The target is the YgiT-type zinc finger domain-containing protein from Thermoactinomycetaceae.

Target sequence: MSYCCGASTIGFIGSYRSESVMVHKVPLMYCPVCHDVQVHPSVREEFELVVEYAREDRVREVTLRDTITPEMIAEWKEYGVSFQESEDFEPILREQIDHSLDLLRVSKVLNDKEWGEELKHRLHVLSDQLKELEEQKEESK

Starting binder, a nanobody: QVQLQESGGGLVQAGGSLRLSCAVSGIIFSIYSMYWYRQAPGKQRELVAIIFSSGRTNYADSAKGRFTISRDNTKNTVYLQMDNLKPEDTAVYYCNADGFLRYYWGQGTQVTVSS

Backbone model:
């Protein structure tokens, strides 16, 4: 089980930007305490090579793997994570943004500044992910 | 699969007590914040109480001093102890788990407080 800041990390498959290259379908780890997102260790070397290769070819977007197999998901889940197998994260991100906005309003009613700051950070991360997905869909057309 | 199952609701006289439970499966329970909401007929759903993964709690004004939220991470269960119940506490009570990418709702349990 992966840990950060005294809590287990939460895994997902998403997009991650490195050195002006957007890499899609990357297994990522999210810390629920500090909200940091990191590339899963099991693919870190492959990820770095893909970024270097994309930079050399002047490609701004690549997919880490075209096919995500059940065996890959099982390996990544051993780090105490659950992964979404669907390729379309946009509805999930939109729903979570709406939910987080509702929670932010609640945090203000309760005058819970610590929780409010955590929710603002979550919204920032979620909004960046949604923006990258929307840009990806527009460029793929 | 993620499941949230509320229990412990029912009919109680004003001034009485109930303890609600929400059993959770399919997630790493200890890292989720857990919530109780309620919705009375014709009203919007409102927060009652929250317990963060750290154990820190917060309450809506209507619940302060009367309700206590708690969690047992070994049983993957969150509780709402409701004391000194009033007719205005009559509602369907919902359990909610909140995570980074996903949040989950239970089906609700009816609490009815008679005068």
């Amino acid at each position: 089980m992966s840990y950060c800041c005294g809590a287990s990390t939460i895994g997902f498959i998403g997009s991650y930007r490195s050195e002006s290259v957007m890499v899609h379908k990357v297994p990522l780890m999210y810390c629920p305490v500090c909200h940091d997102v990191q590339v899963h260790p099991s693919v870190r070397e492959e990820f770095e090579l893909v970024v270097e290769y994309a930079r050399e070819d002047r490609v701004r977007e690549v997919t880490l793997r075209d096919t995500i197999t059940p065996e890959m998901i099982a390996e990544w889940k051993e780090y105490g994570v659950s992964f979404q197998e669907s390729e379309d994260f946009e509805p999930i991100l939109r729903e979570q943004i709406d939910h987080s906005l509702d929670l932010l309003r609640v945090s203000k009613v309760l005058n819970d500044k610590e929780w409010g700051e955590e929710l603002k950070h979550r919204l920032h991360v979620l909004s960046d992910q949604l923006k990258e997905l929307e840009e990806q869909k527009e460029e793929s057309k | 699969q993620v499941q949230l199952q509320e229990s412990g609701g029912g009919l109680v006289q004003a001034g009485g007590s109930l303890r609600l439970s929400c059993a959770v499966s399919g997630i790493i329970f200890s890292i989720y914040s857990m919530y109780w909401y309620r919705q009375a007929p014709g009203k919007q759903r409102e927060l009652v109480a929250i317990i963060f993964s750290s154990g820190r709690t917060n309450y809506a004004d209507s619940a302060k001093g009367r309700f206590t939220i708690s969690r047992d991470n070994t049983k993957n269960t969150v509780y709402l102890q409701m004391d000194n119940l009033k007719p205005e506490d009559t509602a369907v009570y919902y359990c909610n788990a909140d995570g980074f990418l996903r949040y989950y709702w239970g089906q609700g349990t009816q609490v009815t407080v008679s005068s």

Every structure and every outcome here comes from a structure prediction model; nothing has been measured in an assay. Residues are numbered sequentially along each chain.

## I31P/F52A

What happens when I31 in CDR1 becomes proline and F52 in CDR2 becomes alanine?

The variant is a poorer predicted binder than the starting design, which remains the best design so far. In that design, I31 rests against the target's I10 and F52 against the target's W115. The model finds no reliable placement for the variant, so its new contacts can't be read. Alanine is much smaller than phenylalanine, and probably offers W115 too little surface.

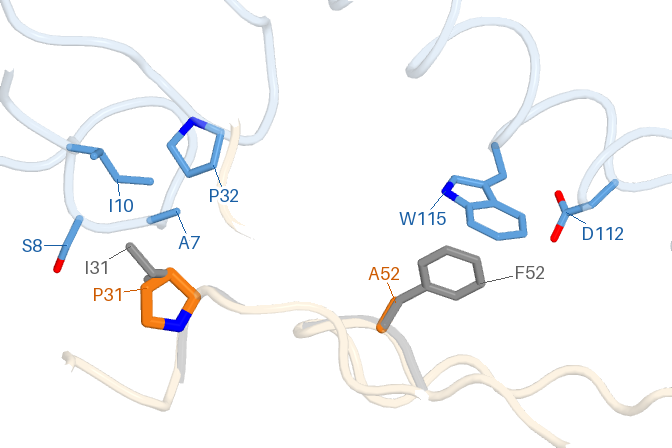
Close-up of I31P/F52A, with the old side chains in gray, the new ones in orange and target residues, including I10 and W115, in blue. Each close-up shows one of several predicted models, with close polar atoms joined by dashes; the text counts only contacts that most of the models share.

## I31R/F52Y

Could the same two positions take arginine at 31 and tyrosine at 52?

Predicted binding is weaker, and the best design so far stands. Tyrosine keeps the aromatic ring that could face the target's W115, but adds a hydroxyl. Arginine puts a positive charge where isoleucine met the target's nonpolar I10, which is a likely mismatch. The modelled pose is again too uncertain to show what replaces the old contacts.

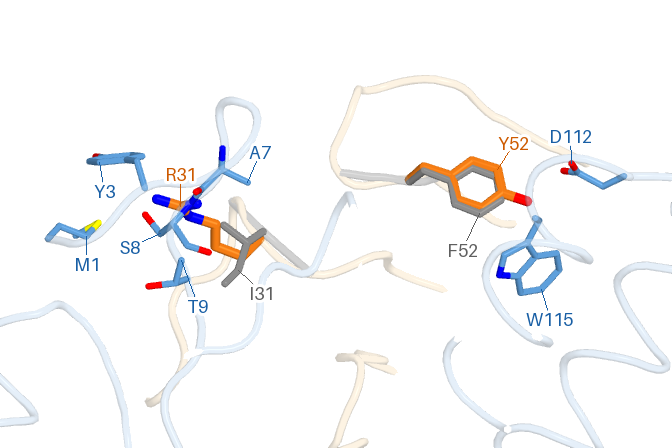
Close-up of I31R/F52Y laid onto the earlier pose, with target residues including S8, D112 and W115.

## G99N/L101I

In CDR3, what if G99 becomes asparagine and L101 becomes isoleucine?

This variant comes out behind in the prediction, and neither edit is kept. Before the change, G99 makes a hydrogen bond from its backbone to the target's Q96, while L101 sits against the target's F12. Isoleucine is as nonpolar as leucine, so the swap at 101 looks mild on paper. With no dependable pose for the variant, the contacts don't say which edit does the harm.

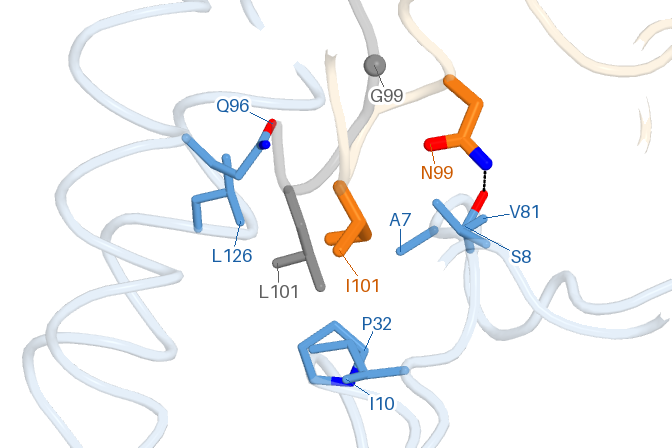
Close-up of G99N/L101I, with target residues including I10, Q96 and L126.

## N58H/Y103W

What do larger rings do at two polar positions, with N58 in CDR2 changed to histidine and Y103 in CDR3 changed to tryptophan?

The variant is a poorer predicted binder, so the best design so far is unchanged. N58 touches the target's L110 and hydrogen-bonds to its D112; Y103 hydrogen-bonds to the target's E95 and lies against E95 and H99. None of this can be traced in the variant, whose pose is unreliable. Histidine is bulkier than asparagine and may not fit the space beside L110 and D112.

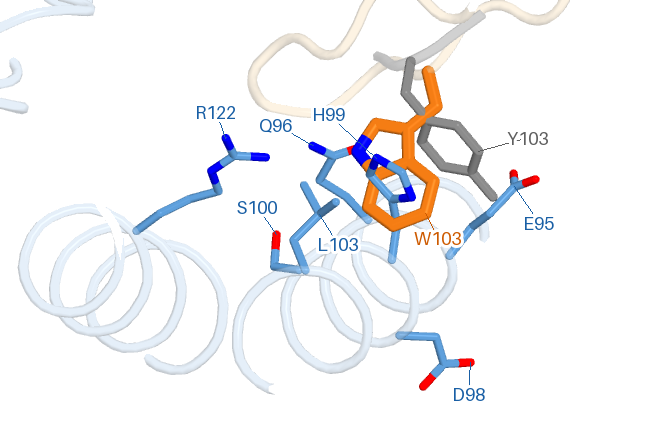
Close-up of Y103W laid onto the earlier pose, with target residues including E95, H99 and L103.

## Y32G/Y59F

How does the design respond when Y32 in CDR1 becomes glycine and Y59 in CDR2 becomes phenylalanine?

Predicted binding is far stronger, and both edits are carried forward. Yet neither residue has much to do with the target: G32 comes only lightly near the target's V33, and residue 59 grazes L110 before and after. The larger changes are elsewhere. As the binder shifts, its L47 reaches the target's W115 and its L101 reaches I10 and I92, while the backbone bond from G99 to Q96 is lost. These contacts don't fully explain so large a gain, or divide it between the edits.

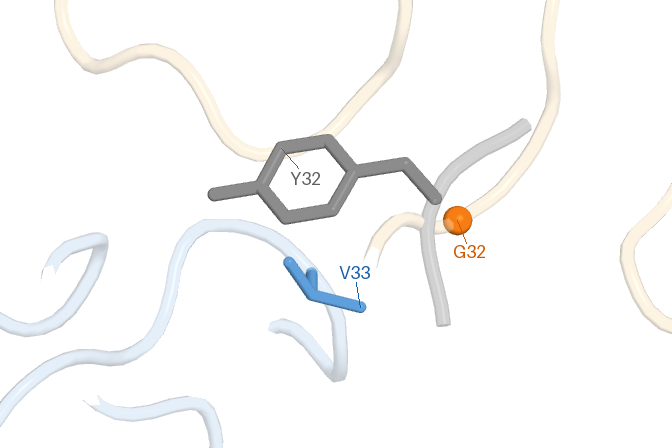
Close-up of Y32G, with the old binder laid onto the new pose and the target's V33 drawn.

## Y35I/Y103Q

Can two more tyrosines be replaced, Y35 in CDR1 by isoleucine and Y103 in CDR3 by glutamine?

Yes: the variant is a better predicted binder and becomes the best design so far. I35 keeps its contact with the target's L103 but gives up W115. Q103 keeps the hydrogen bond to the target's H99 and now also lies against E95. In the shifted pose, the binder's R102 forms a salt bridge with the target's E87, a pairing of opposite charges that may contribute. The two edits came together, so neither can claim the gain.

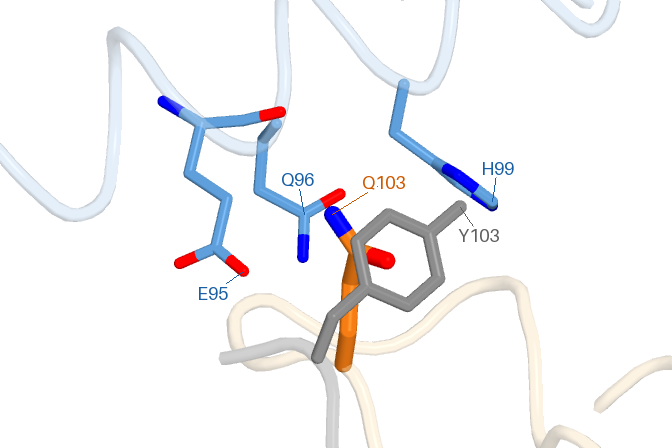
Close-up of Y103Q, with the old binder laid onto the new pose and the target's E95, Q96 and H99 drawn.

## F52H/Q103Y

What if F52 becomes histidine while Q103 returns to tyrosine?

The variant falls far behind in the prediction, and the best design so far keeps F52 and Q103. F52 rests against the target's W115, and Q103 touches E95 and H99. The model can't place the variant with confidence. Histidine is more polar than phenylalanine, which probably suits the face of W115 less well, though the second edit may share the blame.

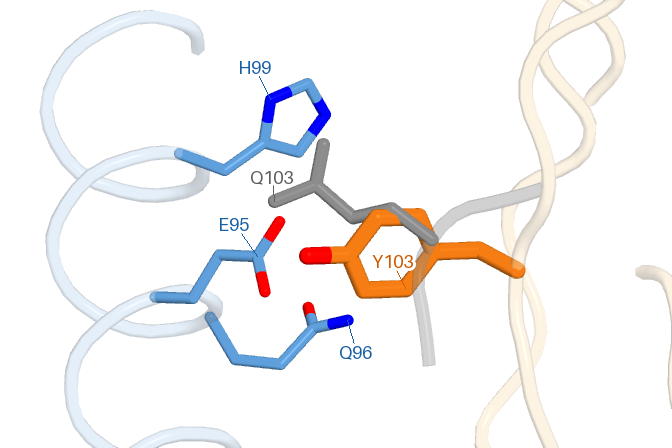
Close-up of Q103Y laid onto the earlier pose, with the target's E95, Q96 and H99 drawn.

## F59Y/Q103Y

Does tyrosine work at 59 and 103 together, as in the starting design?

This pair is a poorer predicted binder, and the best design so far holds. Y59 still only grazes the target's L110, and Y103 still hydrogen-bonds to H99 but no longer lies against E95. The pose moves, too: the binder's I35 leaves the target's L103, and R102 loses its salt bridge with E87. Losing that charge pairing may explain part of the drop, despite new contacts from L47, D98 and L101.

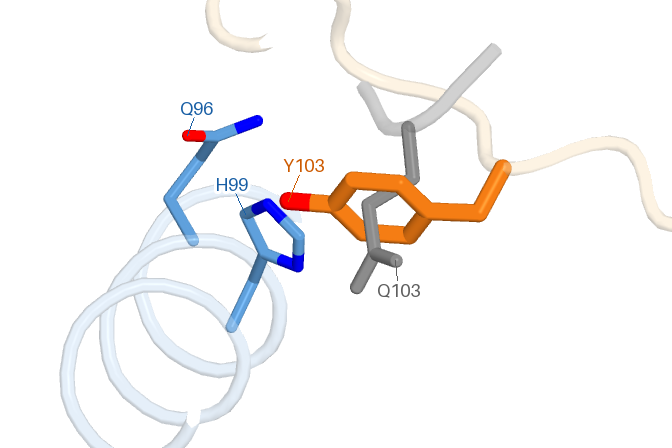
Close-up of Q103Y, with the old binder laid onto the new pose and the target's Q96 and H99 drawn.

## R56N/F100L

What follows when R56 in CDR2 becomes asparagine and F100 in CDR3 becomes leucine?

Predicted binding is weaker, and neither edit is kept. R56 forms salt bridges with the target's D112 and E114; N56 has no lasting contact with the target. Asparagine carries no charge, so it can't replace those bridges, a likely cost. L100 keeps the backbone hydrogen bond to the target's Q96, which doesn't depend on the side chain. Nearby, the binder's N58 also loses its hydrogen bond to D112.

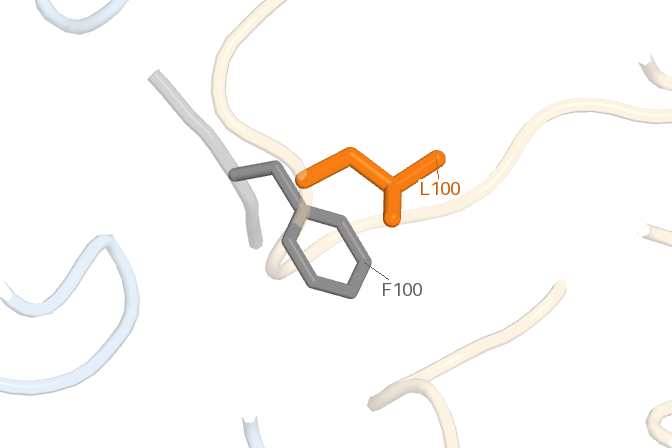
Close-up of F100L, with the old binder laid onto the new pose and no target residue close enough to be drawn.

## N58Y

What does tyrosine do at position 58, with nothing else changed?

N58Y is a far poorer predicted binder, so asparagine stays. This time the edit stands alone, and the loss belongs to it. N58 touches the target's L110 and hydrogen-bonds to D112, and the model finds no trustworthy pose once tyrosine takes its place. Tyrosine can also form hydrogen bonds, so its much greater bulk is the likelier problem.

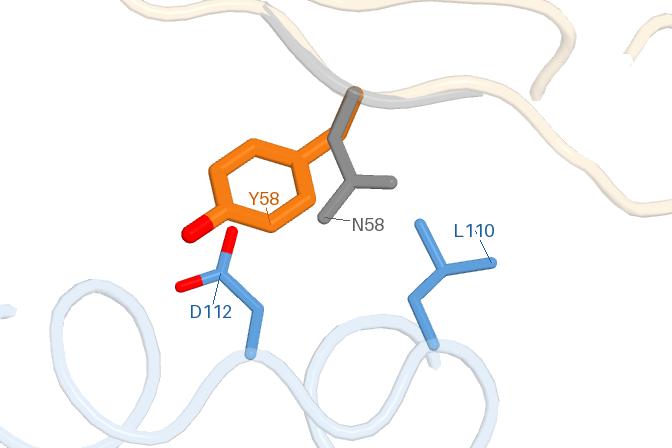
Close-up of N58Y laid onto the earlier pose, with the target's L110 and D112 drawn.

## I28Y/F52M

Could I28 in CDR1 be tyrosine, and F52 be methionine?

The variant comes out far behind in the prediction, and the best design so far is unchanged. I28 has no lasting contact with the target, whereas F52 sits against W115. Methionine is nonpolar and fairly large but has no aromatic ring, which may be what W115 favors. The pose is too uncertain to test that, or to clear I28Y.

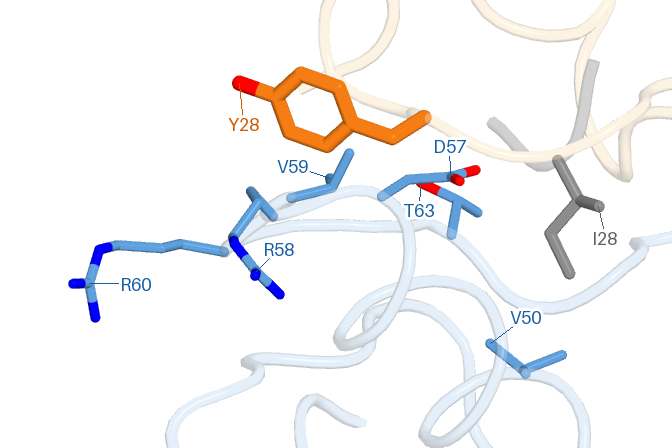
Close-up of I28Y laid onto the earlier pose, with target residues including D57, R58 and R60.

## I28H/L101R

What if I28 becomes histidine and L101 in CDR3 becomes arginine?

Predicted binding is much weaker, and both edits are dropped. H28, like I28, has no lasting contact with the target. L101 lies against the target's I92; R101 moves to F89 instead, while its backbone keeps the hydrogen bond to Q96. Putting a charge in place of a nonpolar side chain among such hydrophobic neighbors is a plausible cause.

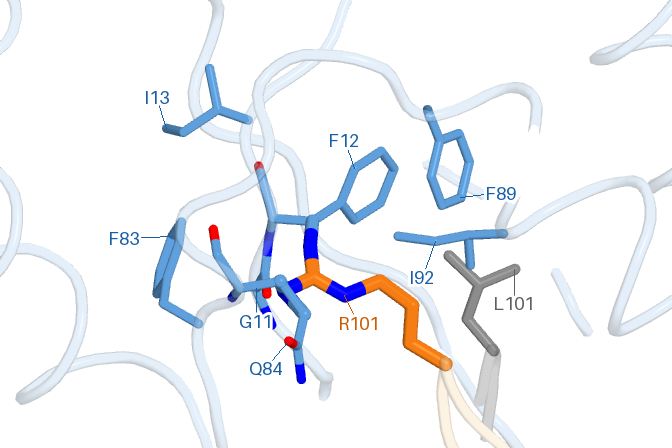
Close-up of L101R, with the old binder laid onto the new pose and target residues including F12, F89 and I92.

## I28T/Q103D

How does a negative charge fare at 103, with Q103 changed to aspartate and I28 to threonine?

The variant is a poorer predicted binder, so the best design so far keeps I28 and Q103. T28 makes only a slight contact with the target's G80. D103 still lies against H99 and gains a backbone hydrogen bond to E95, but its side chain brings a negative charge close to E95, which is also negative. That repulsion probably outweighs the new bond.

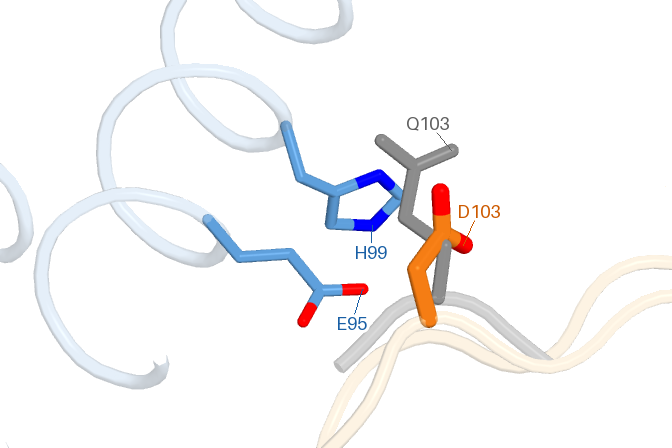
Close-up of Q103D, with the old binder laid onto the new pose and the target's E95 and H99 drawn.

## I31P/D98N

What happens when proline is placed at 31 again, now with D98 in CDR3 changed to asparagine?

This variant is a far poorer predicted binder, and neither edit is kept. In the best design so far, I31 has no lasting contact with the target, but D98 forms a salt bridge with R122. Asparagine is close in size to aspartate but uncharged, so losing that bridge is a likely cause. Proline may add to the harm, and the unreliable pose can't separate the two.

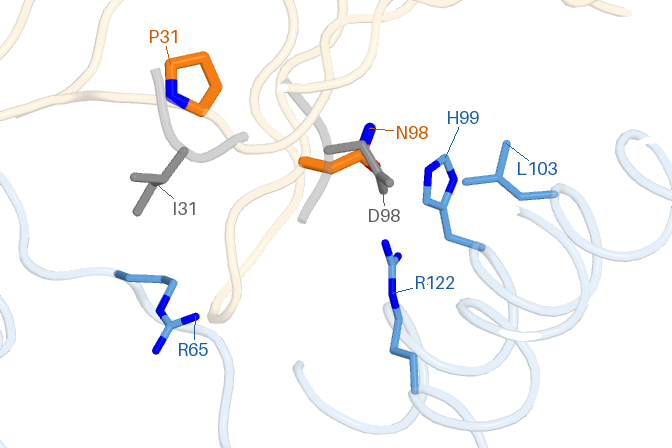
Close-up of I31P/D98N laid onto the earlier pose, with target residues including H99 and R122.

## G99L

What does leucine do at position 99 in CDR3, as a single edit?

G99L is a better predicted binder and becomes the best design so far. G99 only brushes the target's R122, while L99 makes a backbone hydrogen bond to Q96. The binder's F100 also gains contact with the target's Y30, R122 and V125, at the cost of Q103's hydrogen bond to H99. The wider nonpolar contact around F100 may explain the gain, which belongs to this edit alone.

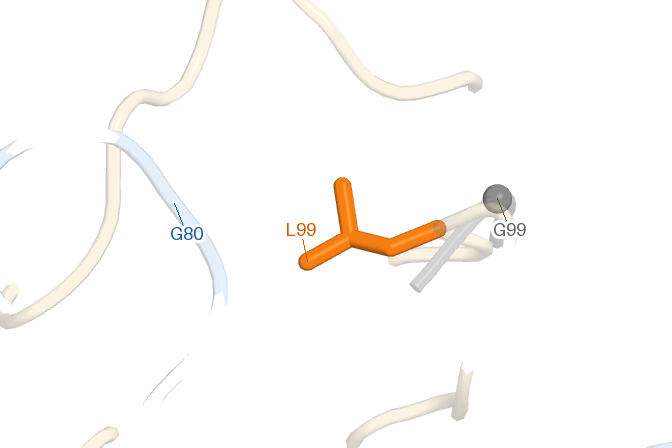
Close-up of G99L, with the old binder laid onto the new pose and the target's G80 drawn.

The G99L variant is the best design overall. It carries Y32G, Y35I, Y59F, G99L and Y103Q, and is a far better predicted binder than the start, though the model is only moderately confident in its interface.

Final design: QVQLQESGGGLVQAGGSLRLSCAVSGIIFSIGSMIWYRQAPGKQRELVAIIFSSGRTNFADSAKGRFTISRDNTKNTVYLQMDNLKPEDTAVYYCNADLFLRQYWGQGTQVTVSS

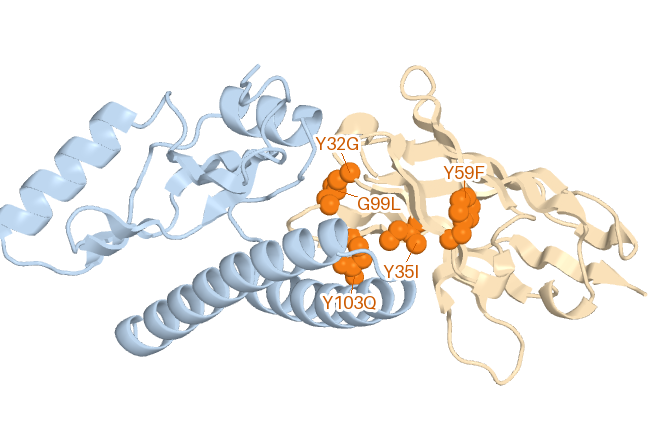
The whole final complex, with the target in pale blue, the binder in pale orange and the side chains that differ from the start as orange spheres.

## What this target wants from a binder

The predictions favor a nonpolar center with charged and polar contacts around it. At 52, keep phenylalanine against the target's W115: alanine, tyrosine, histidine and methionine all fare worse, though always alongside another edit. F100 and L101 serve the hydrophobic patch that includes F12 and Y30, and the changes tried there also lose, again in pairs.

Charge should complement the target. R56 faces D112 and E114, D98 faces R122, and R102 faces E87. Removing the charge at 56 or 98 goes with weaker predicted binding, though never as a lone edit. At 103, glutamine is favored beside E95 and H99, and aspartate risks repulsion from E95.

Position 58 wants a small polar side chain. Asparagine reaches L110 and D112, and tyrosine alone is enough to undo the prediction. Position 99 accepts leucine, the other clear single-edit result. Proline or arginine at 31 is best avoided, as is assuming that a residue with few contacts is free to change: Y32G/Y59F brings a large predicted gain that its own contacts don't explain.